# Varying a nanobody against the core-binding domain of XerD

The target is the core-binding domain of XerD from Leptospira interrogans serogroup Icterohaemorrhagiae serovar Lai. XerD is a tyrosine recombinase that helps bacteria resolve chromosome dimers. The site is a mostly helical surface that mixes nonpolar side chains with charged ones, many of them positive.

Target sequence: SSHNNLLQNFQEYLSVEKGLSDNSIYSYGYDLNKFKNFLEKEHIDFLKVQADDIMRFLNEEKDRKISSKTIAREVVAIRQFYKFLK

Starting binder, a 118-residue nanobody: EVQLVESGGRLVRTGGSLRLSCAASGSISGIFNMGWFRQAPGKEREVVALIDSEGGKTLHADFVKGRFTISRDNAKNTVYLQMNSLKPEDTAVYYCAAFSWTPDHDYWGQGTQVTVSS

Computed backbone of the complex, before any changes:
Amino acid sequence: SSHNNLLQNFQEYLSVEKGLSDNSIYSYGYDLNKFKNFLEKEHIDFLKVQADDIMRFLNEEKDRKISSKTIAREVVAIRQFYKFLK
Amino acid sequence: EVQLVESGGRLVRTGGSLRLSCAASGSISGIFNMGWFRQAPGKEREVVALIDSEGGKTLHADFVKGRFTISRDNAKNTVYLQMNSLKPEDTAVYYCAAFSWTPDHDYWGQGTQVTVSS
């Protein structure tokens, strides 16, 4: 019920509290939406994700030939999202 | 509550080998995914390798495949990066990082410089 709400709240936080550009907010949203879709496929709640679930996501991205630069960006996005949820 | 200290970076010749170490001040076993990242001057930081919380699964960037190996020794609270067949393009500051992926639990070291001469 809340995956989209949490992501939207994070994007508002990035805009209002951090003052990030629209392009940066879009990029974070794009990366986190991929992660959200992975979690939904695996039936995992954002709030119940374990560290090794994230490793599995990143390995699937690598298997899909996503560049190391993009994977680093995804790591940053996921870390910032969970920092925000605290 | 976790401090990470990288060591082992130095000047080496092309084709050489180097082992980086990352010592943690607190327990990382079973809690943190660990990783090595690098950043060359004027470039974005990129992932080199990641290792899961118990050491069973790894991810290595394609540009280091077969040359670098991440490992961890949870009894020593230490993460390693074995770097073989070094190339000048591997020149960068290498950072160790610990991720619990829960809020406020990302930790980074200060970085260690690796320079590979031709």

Numbering runs sequentially along each chain and follows no antibody scheme. All structures and binding outcomes here are computed predictions, and none comes from an experiment.

The site includes the target's nonpolar Ala51, Ile54, Met55, Leu58, Ile71, Ala72 and Val75, its acidic Asp52, and its basic Lys62, Arg79 and Lys83. The nanobody meets it with its framework and all three binding loops, CDR1, CDR2 and CDR3. Each step alters the current lead, the best design so far, and is judged against it.

## Step 1: D52L

The binder's Asp52, in CDR2, sits near a like charge on the target, coincidentally also Asp52. The D52L variant's predicted affinity for the target decreases, so the starting design stays. Removing a repulsion sounds helpful, but the variant has no reliably modelled pose, leaving the loss unexplained.

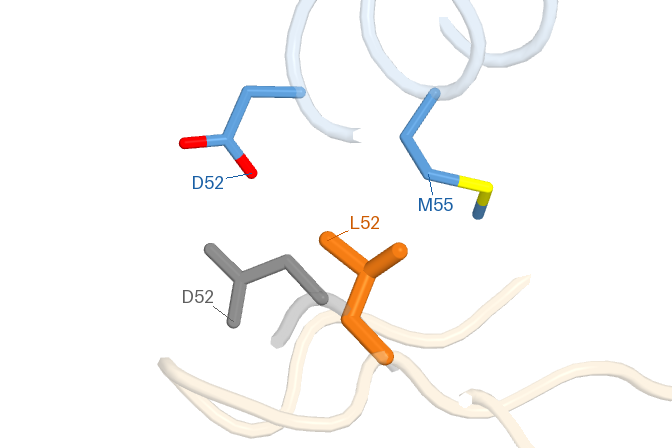
D52L near target Asp52 and Met55, with the old side chain gray, the new one orange and target residues blue. These views use one predicted model apiece and draw its polar contacts as dashes; a bond that most other predictions lack is treated as absent in the text.

## Step 2: N33D/L59D

Two binder residues become aspartate. Asn33 in CDR1 rests against target Ala51 and Met55 and hydrogen-bonds to target Asp52, while Leu59 in CDR2 lies against target Leu58, Asn59 and Lys62.

The prediction flags N33D/L59D as probably looser than the current lead, and both changes are dropped. The variant's placement is uncertain. Either new charge could be costly beside nonpolar atoms, but the pair cannot tell us which.

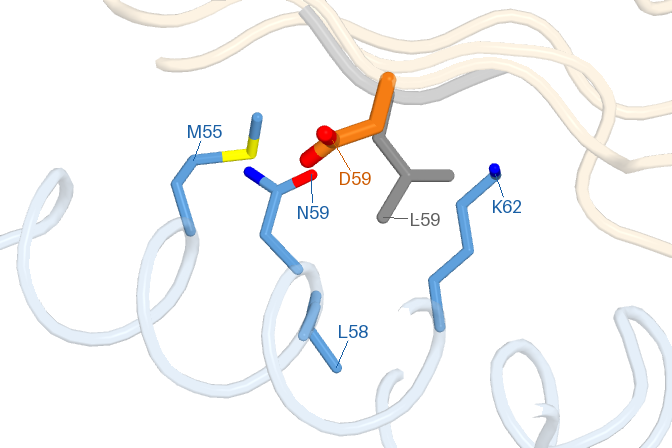
L59D overlaid on the earlier pose, with target Met55, Leu58, Asn59 and Lys62.

## Step 3: L59W

Tryptophan replaces binder Leu59, which touches target Leu58, Asn59 and Lys62. In simulations of the complex, the L59W variant is predicted to bind less favorably than the current lead, and leucine stays. No dependable arrangement emerges, though the double ring may be too bulky for this spot.

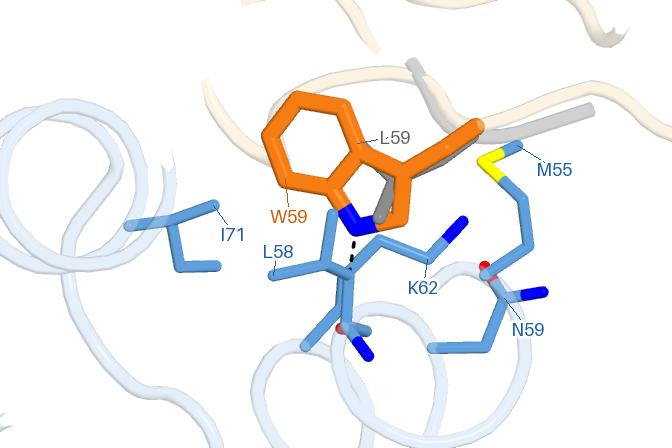
L59W with target Met55, Leu58, Asn59, Lys62 and Ile71.

## Step 4: K57G/S100V

Binder Lys57 in CDR2, which grazes target Met55, becomes glycine. Ser100 in CDR3, which has no lasting target contact, becomes valine. The variant's computed affinity falls, and neither change is kept.

There is no trustworthy pose to inspect. Glycine might loosen CDR2, or branched valine might distort CDR3.

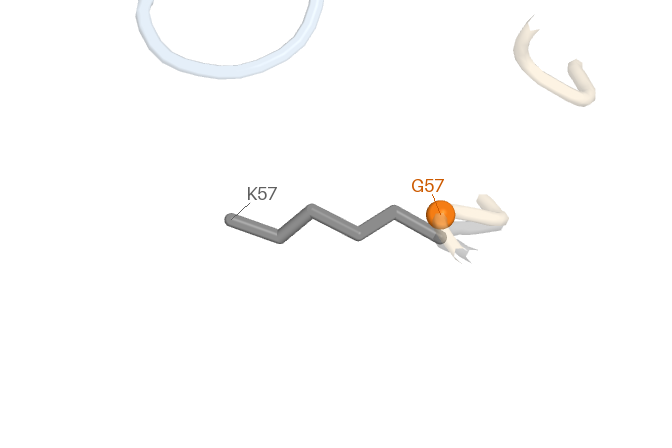
K57G overlaid on the earlier pose, with no target residue near enough to draw.

## Step 5: P103S

Pro103 in the binder's CDR3 leans on target Tyr82, Lys83 and Lys86, and here becomes serine. P103S is predicted to be probably tighter than the current lead, and takes its place.

Ser103 only brushes target Lys83. Elsewhere, framework Glu46 gains a hydrogen bond to target Ser68 and contact with Lys69, while binder Asn33 loses target Ala51. Releasing proline's backbone constraint may let the whole nanobody settle differently.

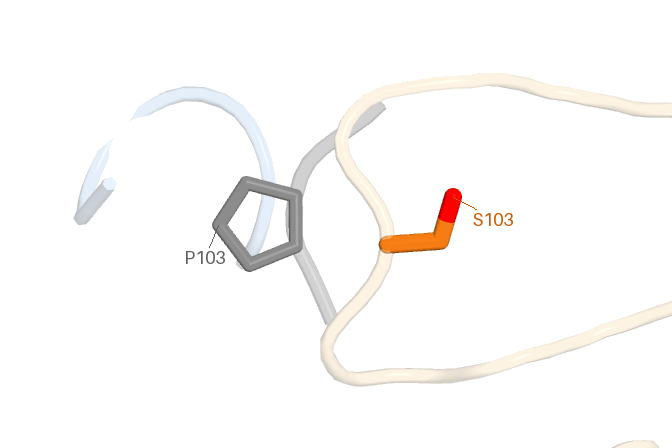
P103S with the old binder overlaid on the new pose and no target residue near enough to draw.

## Step 6: D52L

With Ser103 in place, leucine again replaces binder Asp52, still close to the target's Asp52. In the modelled complex, this variant binds about as favorably as the current lead and is not adopted.

Leu52 now meets target Ala51 and Met55, but binder Phe99 loses target Val75, so gain and loss may cancel. Compare step 1: a change's effect can depend on the rest of the sequence.

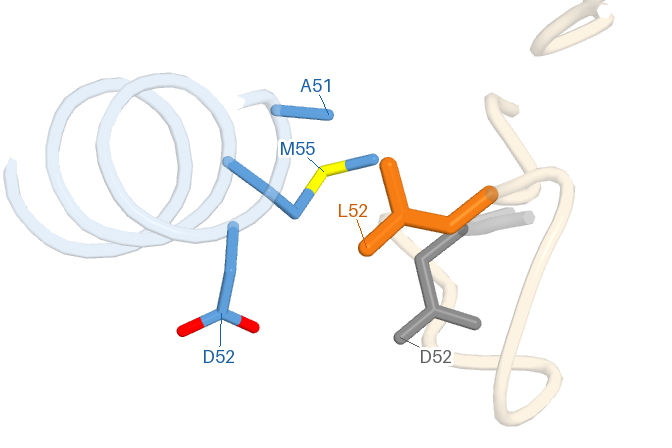
D52L with target Ala51, Asp52 and Met55.

## Step 7: K57M

Binder Lys57, now resting on target Met55, becomes methionine. The K57M variant's predicted affinity drops sharply, and lysine stays.

The complex cannot be modelled with confidence. Methionine keeps a long side chain but lacks the charge, which suggests that a positive group matters here, perhaps because target Asp52 is nearby.

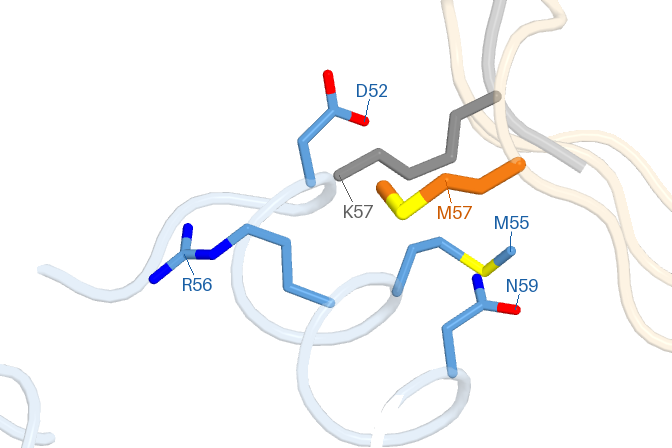
K57M with target Asp52, Met55, Arg56 and Asn59.

## Step 8: L59W

Tryptophan is tried in the Ser103 background, where binder Leu59 still contacts target Leu58, Asn59 and Lys62. The prediction flags L59W as probably far looser than the current lead, which stands. Again the binder finds no well-defined position, so excess bulk remains only a guess.

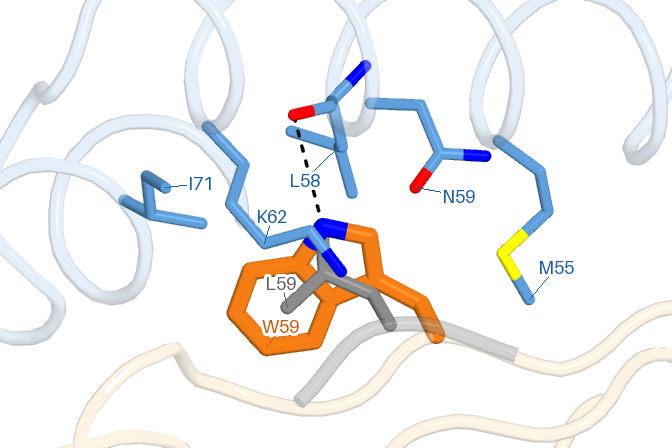
L59W beside target Met55, Leu58, Asn59, Lys62 and Ile71.

## Step 9: N33R

Binder Asn33, which sits against target Met55, becomes arginine. From simulations, the N33R variant is expected to bind much less favorably than the current lead and is discarded. Its contacts cannot be assigned reliably, but a long, charged side chain plausibly fits poorly beside this largely nonpolar patch.

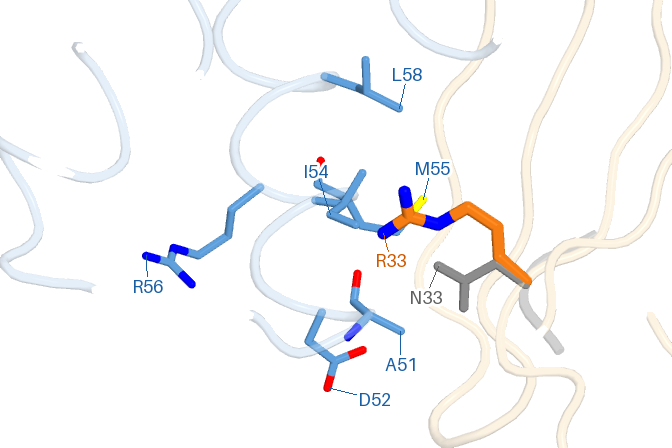
N33R overlaid on the earlier pose, with target Ala51, Asp52, Ile54, Met55, Arg56 and Leu58.

## Step 10: E54N/L59W

In CDR2, Glu54, which has no persistent target contact, becomes asparagine. Binder Leu59, against target Leu58, Asn59 and Lys62, becomes tryptophan. The variant's modelled affinity decreases, leaving the current lead unchanged.

Binder Asn54 remains unengaged. Trp59 keeps leucine's partners, reaches target Ile71, and hydrogen-bonds to target Asn59 and the Leu58 backbone. Binder Lys57 and His60 also gain contacts. However, binder Asp62 trades its salt bridge with target Lys62 for simple contact, and binder Phe99 loses target Val75. Those losses may outweigh the additions.

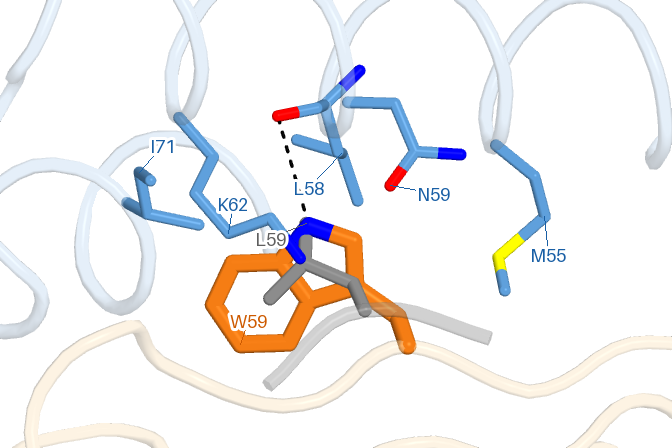
L59W among target Met55, Leu58, Asn59, Lys62 and Ile71.

## Step 11: N33L

Leucine replaces binder Asn33 beside target Met55. The prediction marks N33L as probably tighter than the current lead, so it is carried forward with P103S.

Leu33 keeps the Met55 contact. Its neighbor Phe32 now engages target Ala51, Ile54 and Arg79, while binder Trp101 leaves Arg79. A medium-sized nonpolar residue probably suits this patch and may help position Phe32.

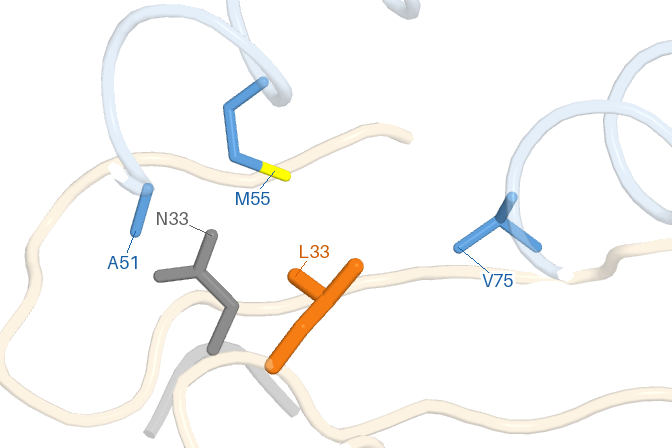
N33L with target Ala51, Met55 and Val75.

## Step 12: S100W

Binder Ser100, now just reaching target Arg79, becomes tryptophan. The modelled S100W variant binds about as favorably as the current lead, so serine stays.

Trp100 hydrogen-bonds to Arg79 through its backbone, and binder Asp104 loses contact with target Lys83. The ring itself finds no partner, which may be why its size matters little.

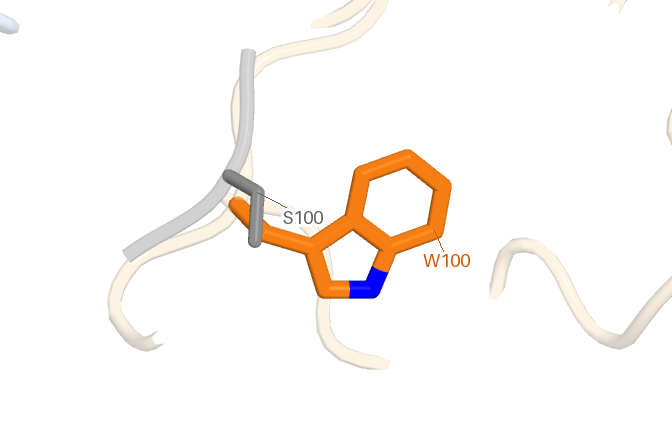
S100W, with no target residue close enough to show.

## Step 13: L59W

In the N33L/P103S background, tryptophan replaces binder Leu59 against target Leu58, Asn59 and Lys62. The variant's predicted affinity falls steeply, and it is set aside.

Trp59 retains those partners, adds target Ile71 and hydrogen-bonds to the Leu58 backbone. As in step 10, the backbone of binder His60 bonds to target Lys62 while binder Asp62 loses its salt bridge to that lysine. The repetition suggests that the ring disturbs a valuable charge pair.

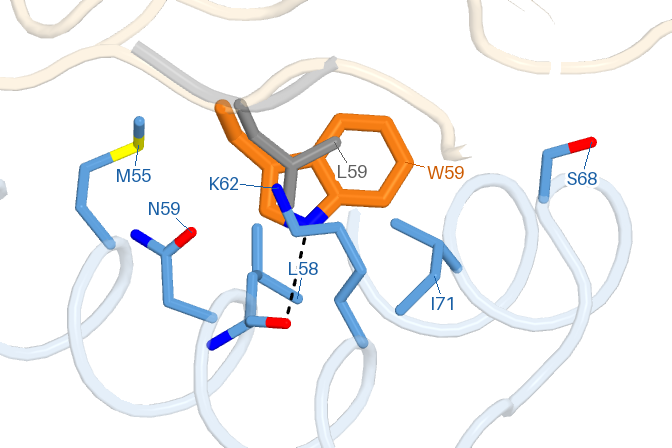
L59W with target Met55, Leu58, Asn59, Lys62, Ser68 and Ile71.

## Step 14: D104N

Asp104 in CDR3, lying against target Lys83, becomes its neutral counterpart asparagine. D104N is computed to be probably indistinguishable from the current lead and is not kept.

Asn104 preserves the contact and adds a backbone hydrogen bond to Lys83, while the backbone of binder His105 bonds to target Arg79. The negative charge at 104 appears dispensable.

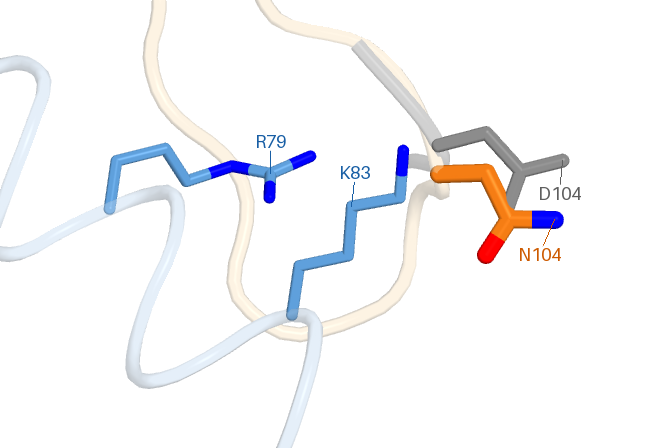
D104N with target Arg79 and Lys83.

## Step 15: D104T

The same binder Asp104, against target Lys83, becomes threonine. In simulations, D104T is predicted to bind about as favorably as the current lead, so aspartate remains.

Thr104 makes a backbone hydrogen bond to Lys83, and binder Lys57 gains contact with target Arg56. Bonding through the backbone may explain why several small polar residues serve equally well.

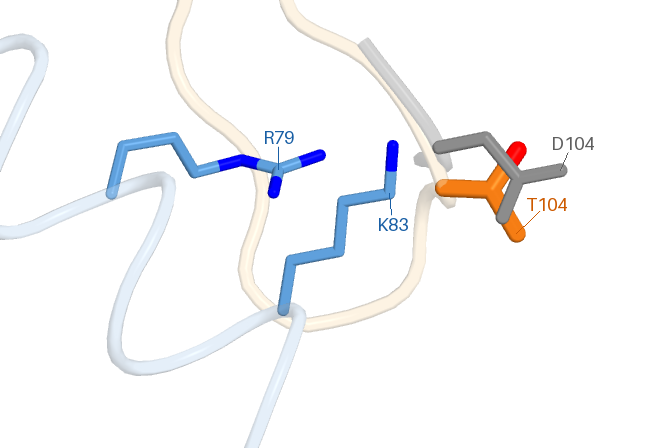
D104T with target Arg79 and Lys83.

## Step 16: D52L/H105D

Binder Asp52, now skimming target Met55, becomes leucine. His105 in CDR3, in faint contact with target Arg79, becomes aspartate. The variant's predicted affinity increases, and it becomes the current lead.

Leu52 settles against target Ala51, Asp52 and Met55, although binder Leu33 eases away from Met55 and binder Lys57 loses its packing against target Asp52. Asp105 only grazes Arg79. Better nonpolar coverage and attraction to a basic region are both plausible, but neither change is tested alone in this background, so the credit belongs to the pair.

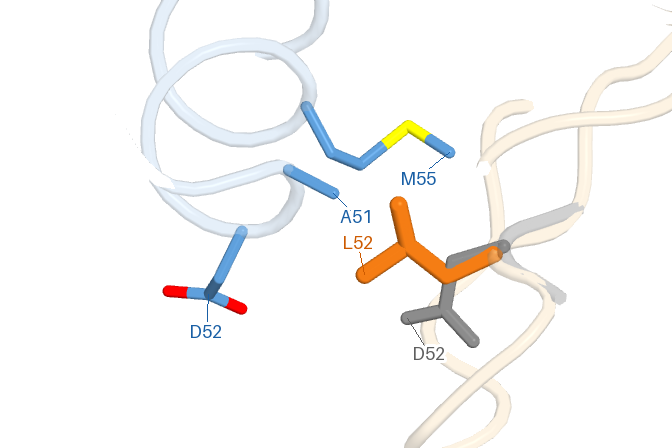
D52L beside target Ala51, Asp52 and Met55.

## Step 17: L33H/D104P

Binder Leu33, lightly touching target Met55 and Val75, becomes histidine. Binder Asp104, whose backbone now hydrogen-bonds to target Arg79, becomes proline. The prediction flags L33H/D104P as probably much looser than the current lead, and both changes are rejected.

His33 contacts target Ala51, while Pro104 lacks the hydrogen bond and only brushes target Arg79 and Lys83. Binder Trp101 gains contacts, but binder Phe32 loses target Ala51 and Ile54, and binder Phe37 loses target Val75. Histidine may displace Phe32, proline may reshape CDR3, or both.

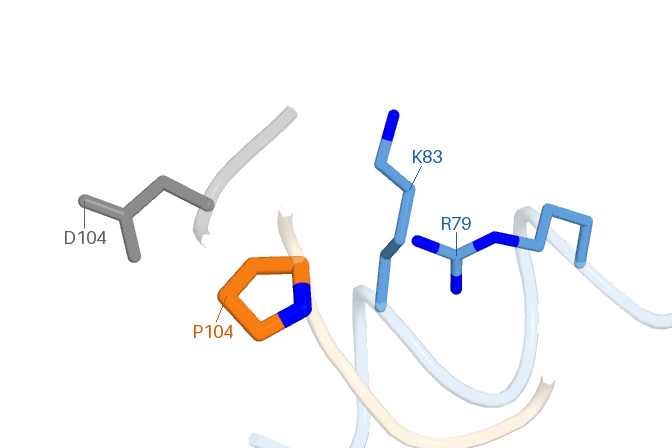
D104P with the old binder overlaid on the new pose, beside target Arg79 and Lys83.

## The final design: N33L/D52L/P103S/H105D

The best design overall is the one from step 16, predicted to bind far more favorably than the start.

Final sequence: EVQLVESGGRLVRTGGSLRLSCAASGSISGIFLMGWFRQAPGKEREVVALILSEGGKTLHADFVKGRFTISRDNAKNTVYLQMNSLKPEDTAVYYCAAFSWTSDDDYWGQGTQVTVSS

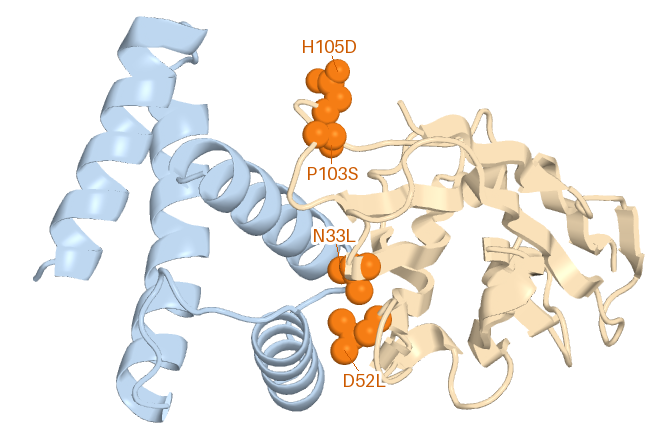
The whole final complex, with the target pale blue, the binder pale orange and the side chains that differ from the start as orange spheres.

## What this target wants from a binder

The predictions favor nonpolar cover over target Ala51, Ile54 and Met55, supplied by binder Phe32, Leu50, Leu52 and Trp101. Binder Phe37, Val47 and Phe99 extend that cover across target Ile71, Ala72 and Val75. Most of these positions are never varied, so their importance is inferred from modelled contacts, and Leu52 is favored only alongside Asp105.

Around this core, the models favor complementary charges: binder Lys57 with target Asp52, binder Asp62 with target Lys62 and Lys65, and binder Asp106 with target Arg79. Framework Glu46 and the Val47 backbone hydrogen-bond to target Ser68.

Among the residues tried in the binder, the predictions prefer leucine at 33 and 59, lysine at 57, and serine over proline at 103. Position 100 tolerates tryptophan, and 104 accepts small polar residues. The predictions argue against arginine at 33, removing the charge at 57, and tryptophan at 59 despite its extra contacts. Aspartate at 33 or 59, histidine at 33, valine at 100 and proline at 104 also warrant caution, although each appears only in a paired change.